# A three-helix minibinder on ribosomal protein L6: interface and mutations

The surface covered by this binder is a mostly greasy patch on ribosomal protein L6 from Ochrophyta, formed by helices together with a neighboring strand and loops. Charged residues sit among and around its hydrophobic side chains. The binder is a 64-residue minibinder with three helices. Everything below, structures and outcomes alike, is computed; nothing has been measured in an assay.

Target, ribosomal protein L6: MSKIGKKPIKIVTNTKIEVDQNCNQIKIEGKHGSLSKTFLKIVSFKIESNELIVSLNESTKFGRSYYGLVRNLIQNMVTGVSTQFSKSLIAEGVGYKFQVDNGFLILNIGFTHPIKLEIPKELAVKLVSSTKILITGISKEYVGLYASKIRAFRPPEPYKGKGIMYENEIIRRKAGKTGR

Starting binder: EISFDEFEEILFKKLERVYQEYQRMKKDDKMDPDEEDRFQSEFLSLIKFLENPDDDFFFFQFER

A model of the two together, with the target as the first chain:
Amino acid sequence: MSKIGKKPIKIVTNTKIEVDQNCNQIKIEGKHGSLSKTFLKIVSFKIESNELIVSLNESTKFGRSYYGLVRNLIQNMVTGVSTQFSKSLIAEGVGYKFQVDNGFLILNIGFTHPIKLEIPKELAVKLVSSTKILITGISKEYVGLYASKIRAFRPPEPYKGKGIMYENEIIRRKAGKTGR
Amino acid sequence: EISFDEFEEILFKKLERVYQEYQRMKKDDKMDPDEEDRFQSEFLSLIKFLENPDDDFFFFQFER
Repeated sequence: MSKIGKKPIKIVTNTKIEVDQNCNQIKIEGKHGSLSKTFLKIVSFKIESNELIVSLNESTKFGRSYYGLVRNLIQNMVTGVSTQFSKSLIAEGVGYKFQVDNGFLILNIGFTHPIKLEIPKELAVKLVSSTKILITGISKEYVGLYASKIRAFRPPEPYKGKGIMYENEIIRRKAGKTGR
Repeated sequence: EISFDEFEEILFKKLERVYQEYQRMKKDDKMDPDEEDRFQSEFLSLIKFLENPDDDFFFFQFER
């Protein structure tokens, strides 16, 4: 892999990136808010010609894996403050439903009592229908983690497809003839 | 119960500690291949989890 540490990150329109080289912090401001994160000095940053350049300071397995994470996180931060990320969850099953009430998400998913989850202030949860919610936020990681936490209460069952699933999730169904 | 902000922060701090401990052991003394592999495996596991939290999310996968 030649020059893996040299692929610049484009600064999209209406986005501002600030670098603090003393603490190795990146702050990204956009239409929907701002995000900041401090990184290990395994990498370094500078801004040239409206691009953020991430340089690798050591050529080790630690360095190469960390560089990939850093590039991915910063790209997601740029996208998140510009357009936001979202995930949709669908509840499948008799009596399964979602409710949103005063900053709480309520799951009726076959337990004796409904599960009540606080909605973080960094996220917005919209009740699209009684069986579908849309989670939105500027942090891809935070949107993903919250969605994953909800899904984990009742992951989809492979034979009947019952449970909480991502909208675009393909549930691997076991077929009696083919052995899949 | 851990908030999502605390969970991500815990994982990043854990990543930092793993790297710092690796550097300390590397500079202080000889590190055998099994210990080096353990540090690299732990570091890589944390990296993968931080990159794709919705694919491999469990609340306490890395609790001690």

At the center of the site are the target's F62, Y66 and L69, with L40 and I42 to one side and E141, Y142 and L145 to the other. In the starting model, binder helix 1 lays F4, F12, L15 and Y19 across this surface. Helix 2 adds F43, I47 and L50, and helix 3 contributes P53 and D54. Each round below applies its mutations to the working design, meaning the best design so far.

## 1. F4M, D5N and L15I

With F4M, D5N and L15I in place, binding to the target is predicted to be weaker than for the working design, so none of the three is kept. All three positions lie on helix 1. M4 keeps the contacts of F4 with the target's Y142, L145, Y146 and K149. N5 removes a negative charge near the target's E122 and gains hydrogen bonds to E122 and Y142. L15, however, rests against the target's Y66, and I15 loses that contact, leaving only marginal ones with L40 and L69. The poorer fit of I15 may contribute to the loss, but the three changes are not separated.

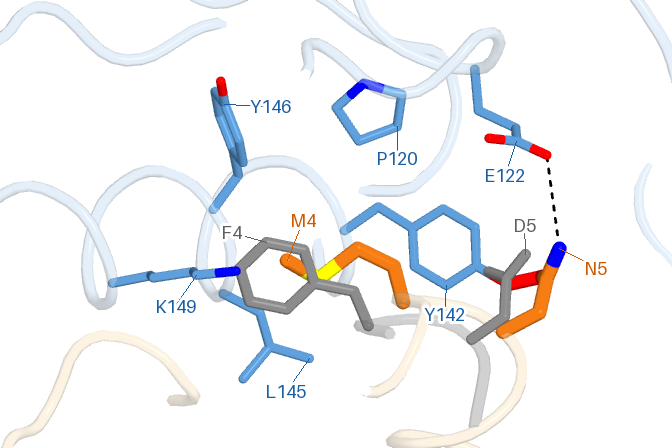
Close-up of F4M and D5N, with the old side chains gray, the new ones orange and the target's residues, including E122, Y142 and L145, blue. Dashes in these pictures mark polar contacts in a single prediction; the text goes by what most predictions agree on, which may be fewer bonds.

## 2. S45A

Applied to the working design, S45A is predicted to be binding-neutral, and S45 stays. This helix 2 residue has no steady contact with the target, either as serine or as alanine. Exchanging a small polar side chain for a small nonpolar one therefore changes little at the interface. Elsewhere, the binder's F59 loses its contact with the target's K149, with no visible cost in the prediction.

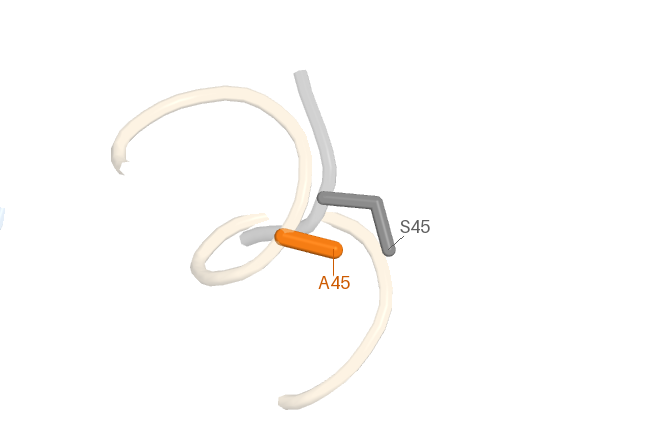
Close-up of S45A, with no target residue close enough to be drawn.

## 3. D5A, F43M and L44I

The predicted grip of the D5A, F43M and L44I variant on the target is tighter than before, and all three mutations are carried forward. On helix 1, D5 touches the target's Y142 but places its negative charge near E122; A5 keeps the Y142 contact without the charge. On helix 2, M43 still covers the target's F62 but gives up Y66. Its neighbor I44 now rests on K61 and F62, where L44 had only a slight contact with S65. The gain comes despite the loss of a salt bridge between the binder's D54 and the target's K87. Relief of the like-charge clash at position 5 is a plausible contributor, though the gain belongs to the set.

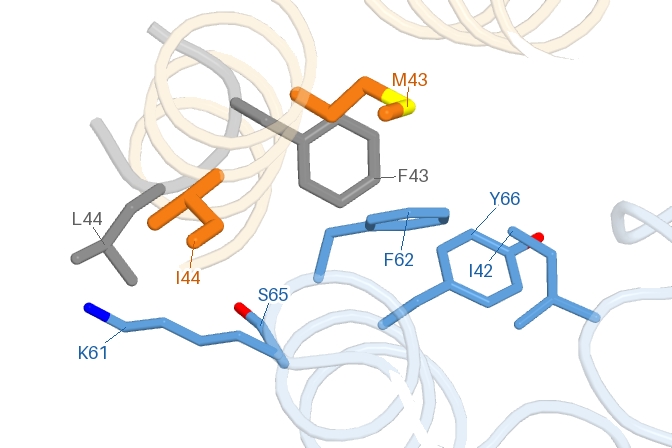
Close-up of F43M and L44I beside the target's K61, F62, S65 and Y66.

## 4. Q40M and P53V

With Q40M and P53V in place, binding to the target is predicted to be weaker than for the working design, which stays unchanged. Q40, on helix 2, lies against the target's F62, while M40 hardly reaches it. P53, at helix 3, covers the target's E141, and V53 makes only a marginal contact there. The binder's Y22 also loses F62, and Y19 loses its packing against E58. Thinner contact at both mutated positions probably contributes, in proportions this pair cannot reveal.

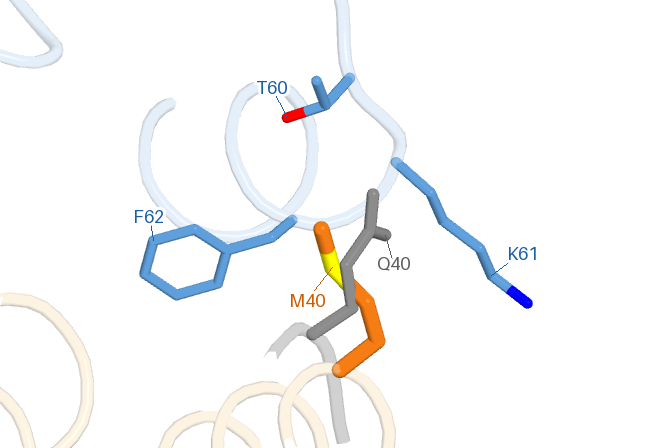
Close-up of Q40M near the target's T60, K61 and F62.

## 5. L15K

Applied to the working design, L15K is predicted to disfavor binding strongly, and L15 is retained. L15 sits in the middle of helix 1, against the target's L40 and Y66. With K15 the model gives no reliable placement of the binder, so no new contacts can be described. The likely reason is that a charged side chain is poorly suited to a spot lined by a leucine and an aromatic ring. As a single mutation, this result can be assigned to position 15.

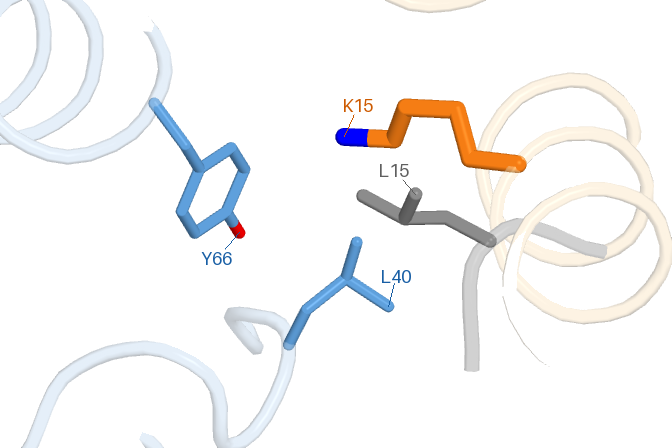
Close-up of L15K with the target's L40 and Y66.

## 6. A5T and Y22F

The predicted grip of the A5T and Y22F variant on the target is much looser than before, so A5 and Y22 remain. Both positions are on helix 1. A5 touches the target's Y142; T5 instead makes a hydrogen bond to Y142 through its backbone. Y22 rests on the target's F62, whereas F22 has no steady contact with the target. The binder's L15 also loses L40. Lost packing around F62 may play a part, but these changes look too small to explain so large a drop.

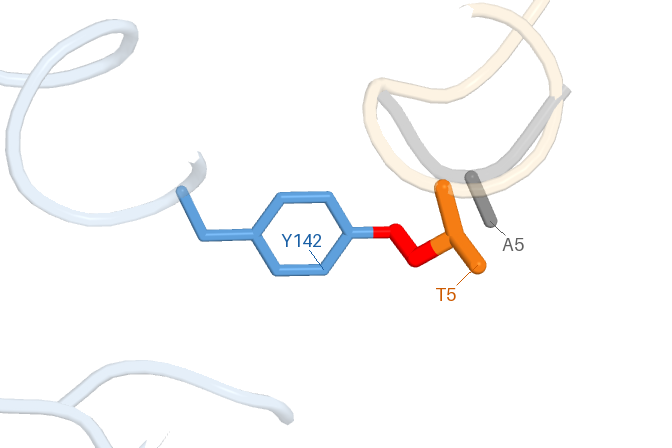
Close-up of A5T at the target's Y142.

## 7. I47M and F58I

With I47M and F58I in place, binding to the target is predicted to be far weaker than for the working design, and neither mutation is adopted. I47, in the middle of helix 2, covers the target's S65, Y66 and L69. M47 keeps all three and adds F62. On helix 3, I58 retains the contact of F58 with A152. The binder's E8 even gains a salt bridge with the target's K37, although Y22 loses F62. The contacts do not explain the size of this loss.

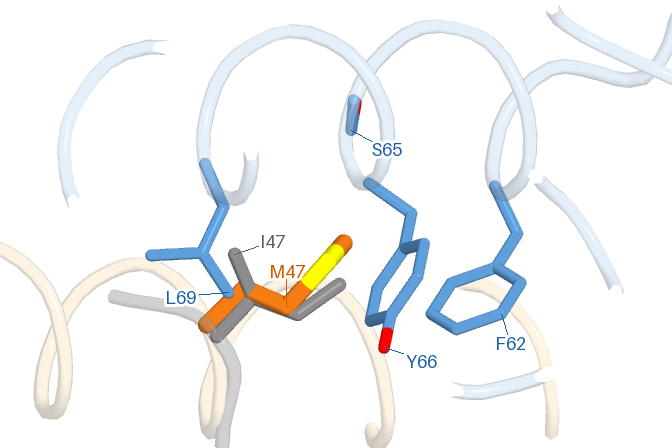
Close-up of I47M over the target's F62, S65, Y66 and L69.

## 8. D54L

Applied to the working design, D54L is predicted to favor binding, and L54 is carried forward. D54 lies on helix 3 against the target's L145. L54 keeps that contact and adds G144. A nonpolar side chain probably suits this leucine-lined spot better than a charged one. Because the mutation is made alone, the gain can be assigned to it.

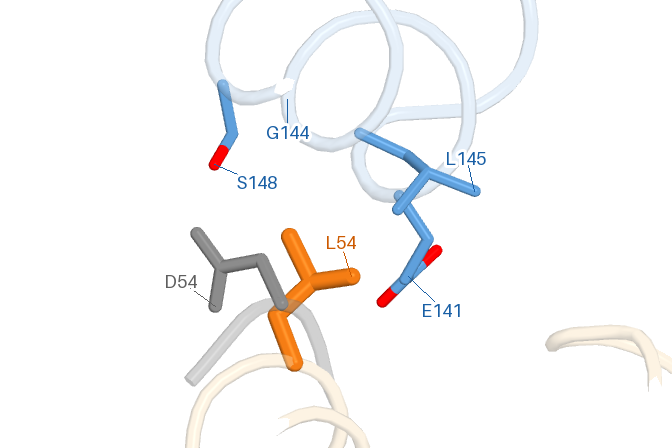
Close-up of D54L near the target's E141, G144, L145 and S148.

## 9. F4N, F12Y and Y19F

The predicted grip of the F4N, F12Y and Y19F variant on the target is much looser than before, so all three helix 1 residues revert. F4 spans the target's E141, Y142 and L145, but N4 keeps only L145. Y12 retains the contacts of F12 with K37 and L73. F19 still covers L40, I42 and F62 but lacks the hydrogen bond that Y19 makes to the target's E58. The whole binder also shifts on the surface. Replacing an aromatic ring with a small polar side chain at position 4 may be costly, but the trio does not isolate it.

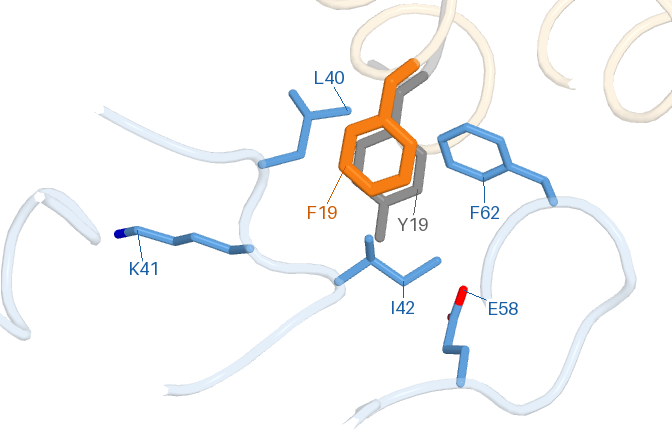
Close-up of Y19F beside the target's L40, I42, E58 and F62.

## 10. L50K, E51D and L54A

With L50K, E51D and L54A in place, binding to the target is predicted to be weaker than for the working design, which is kept. On helix 2, L50 rests on the target's L69, while K50 brings its positive charge near K37. D51, shorter than E51, makes only slight contact with L69. On helix 3, A54 loses the contacts of L54 with G144 and L145. The binder shifts again. Less nonpolar contact is a reasonable explanation, shared among the three changes.

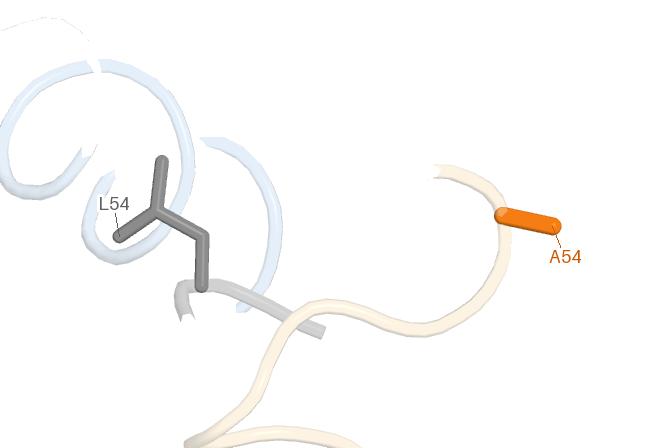
Close-up of L54A with the old binder laid onto the new pose, and no target residue close enough to be drawn.

## 11. F4A, M43Y and F57I

Applied to the working design, F4A, M43Y and F57I are together predicted to disfavor binding strongly, and none is kept. Before the change, F4 covers the target's E141, Y142 and L145, M43 lies on F62, and F57 meets L145. The variant has no dependable modelled position, so its contacts cannot be compared. A4 is much smaller than F4 and could leave that area poorly filled, but the other two mutations may matter as much.

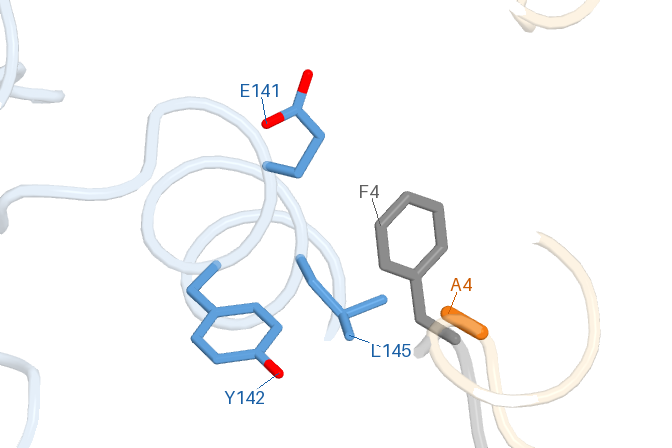
Close-up of F4A, the variant laid onto the earlier design's pose, with the target's E141, Y142 and L145.

## 12. A5L and E16M

The predicted grip of the A5L and E16M variant on the target is much looser than before, so A5 and E16 stay. On helix 1, A5 only grazes the target's Y142, and the larger L5 does little more, brushing E122 and Y142. M16 keeps the contact of E16 with L40. The binder's I47 also gains F62. Nothing in these contacts accounts for the large loss.

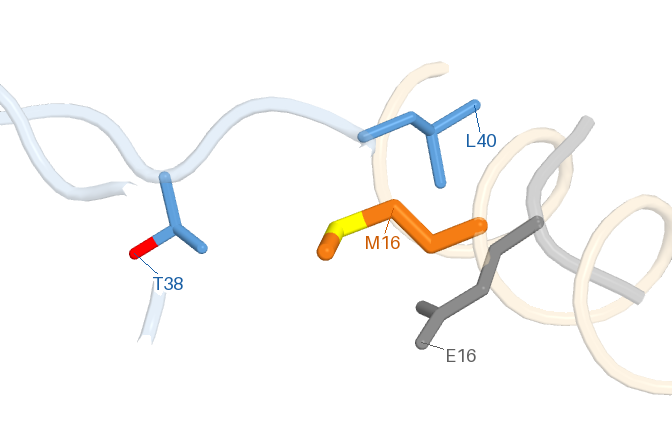
Close-up of E16M near the target's T38 and L40.

## 13. F12N, Y19F and I47V

With F12N, Y19F and I47V in place, binding to the target is predicted to be weaker than for the working design, and the set is dropped. On helix 1, F12 covers the target's K37 and L73, while N12 has only a slight contact with K37. F19 keeps L40, I42 and F62 but loses the hydrogen bond to E58. On helix 2, V47 keeps S65, Y66 and L69 and adds F62. The small, polar N12 probably serves the L73 area less well than phenylalanine, though the set leaves its share unknown.

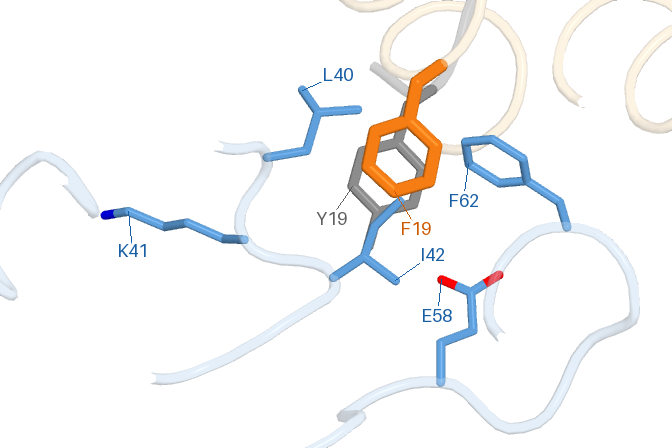
Close-up of Y19F in the three-mutation variant, with the target's L40, I42, E58 and F62.

## 14. F12M and L50F

Applied to the working design, F12M and L50F are together predicted to disfavor binding, so F12 and L50 remain. M12 gives up the target's K37 and L73 and only skims T38. On helix 2, F50 still covers L69, as L50 does. The binder's E8 gains a salt bridge with K37 and Q23 a hydrogen bond to E58, while Y22 and Q40 lose F62. The lost contacts of F12 are a likely factor, but the pair is not separated.

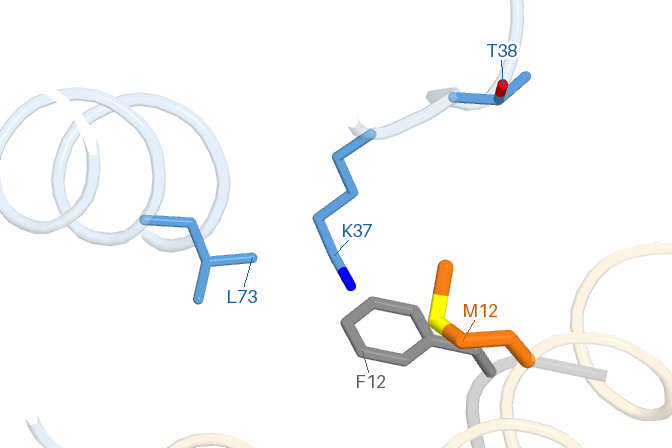
Close-up of F12M with the target's K37, T38 and L73.

## 15. Y19K and L54S

The predicted grip of the Y19K and L54S variant on the target is far looser than before, and both residues are restored. Y19, on helix 1, covers the target's L40, I42 and F62 and hydrogen-bonds to E58. L54, on helix 3, covers G144 and L145. The variant cannot be placed with confidence, so its new contacts are unknown. Both mutations put polar side chains where nonpolar contact had dominated, which probably hurts.

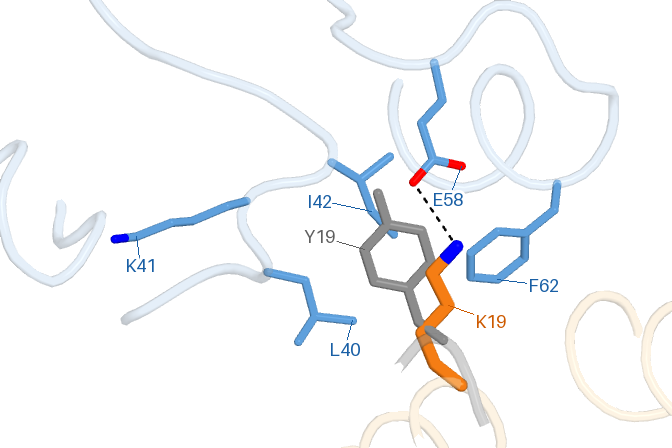
Close-up of Y19K with the target's L40, I42, E58 and F62.

## 16. I10M and I47V

With I10M and I47V in place, binding to the target is predicted to be stronger than for the working design, and both mutations are carried forward. Position 10, on helix 1, has no steady contact with the target before or after. V47 keeps the contacts of I47 with S65, Y66 and L69 and adds F62. Meanwhile Y19 loses its hydrogen bond to E58, and Y22 and Q40 lose F62. The contacts do not clearly explain the gain: M47 also reached F62, in a variant that fared far worse.

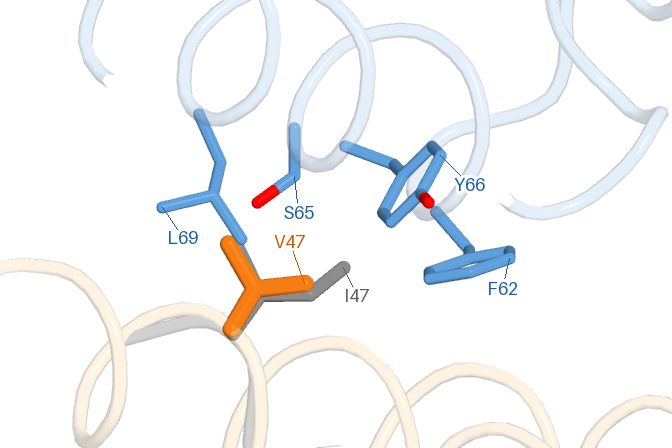
Close-up of I47V over the target's F62, S65, Y66 and L69.

## 17. E51K

Applied to the working design, E51K is predicted to be binding-neutral, and E51 stays. Both side chains, on helix 2, rest against the target's L69. Reversing the charge makes no clear difference, which suggests that this position depends little on charge.

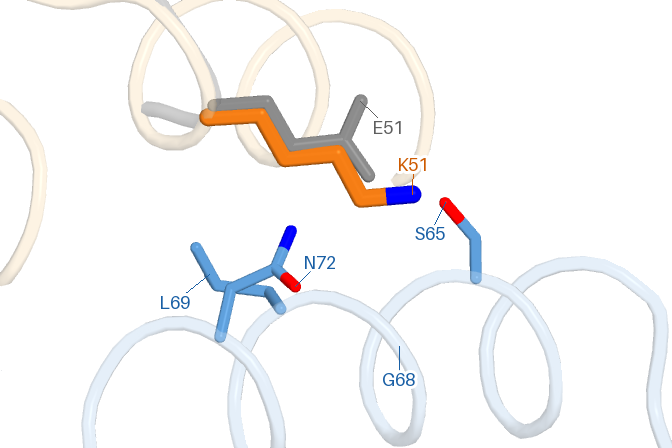
Close-up of E51K near the target's S65, G68, L69 and N72.

## The final design

The best design overall is the one reached in round 16. It carries D5A, I10M, F43M, L44I, I47V and D54L, and is predicted to bind far more strongly than the starting binder. Its modelled interface is confident.

Final binder: EISFAEFEEMLFKKLERVYQEYQRMKKDDKMDPDEEDRFQSEMISLVKFLENPLDDFFFFQFER

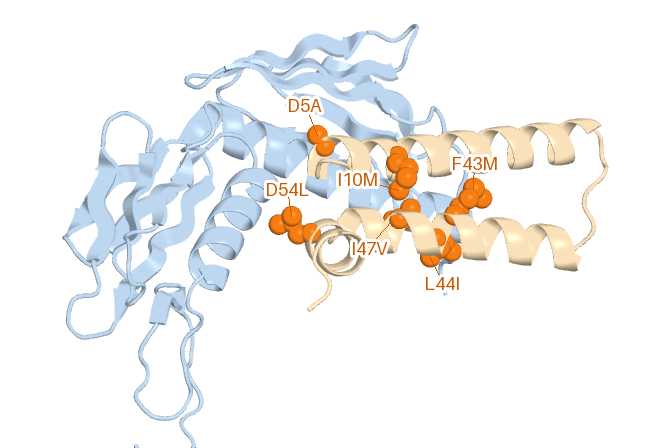
The whole final complex, with the target pale blue, the binder pale orange and the side chains that differ from the start shown as orange spheres.

## What this target wants from a binder

The predictions favor a broad nonpolar face centered on the target's F62, Y66 and L69. Binder position 15 has the clearest requirement: leucine suits it, and lysine alone is strongly disfavored. Isoleucine there appeared only in a losing set.

Positions 4, 12 and 19 are best left aromatic, as F4, F12 and Y19. Every substitution tried at them lost, though always alongside other mutations. Y19 need not keep its hydrogen bond to the target's E58, since the final model lacks it; there, the binder's Q23 and K26 engage E58 instead.

On helix 2, M43, I44, V47 and L50 form the nonpolar cover over F62 and L69. Valine at 47 appears in both a losing and a winning set, so its own value is uncertain. Position 51 tolerates either charge.

On helix 3, leucine at 54 is favored over aspartate beside the target's G144 and L145. Alanine and serine there appeared only in losing sets.

What to avoid, on these predictions, is charge placed against the nonpolar center, and probably negative charge near the target's E122. Small or polar replacements for the large side chains that cover the site also look risky. Retained contacts alone are no guarantee, as several variants kept most of theirs and still fared far worse.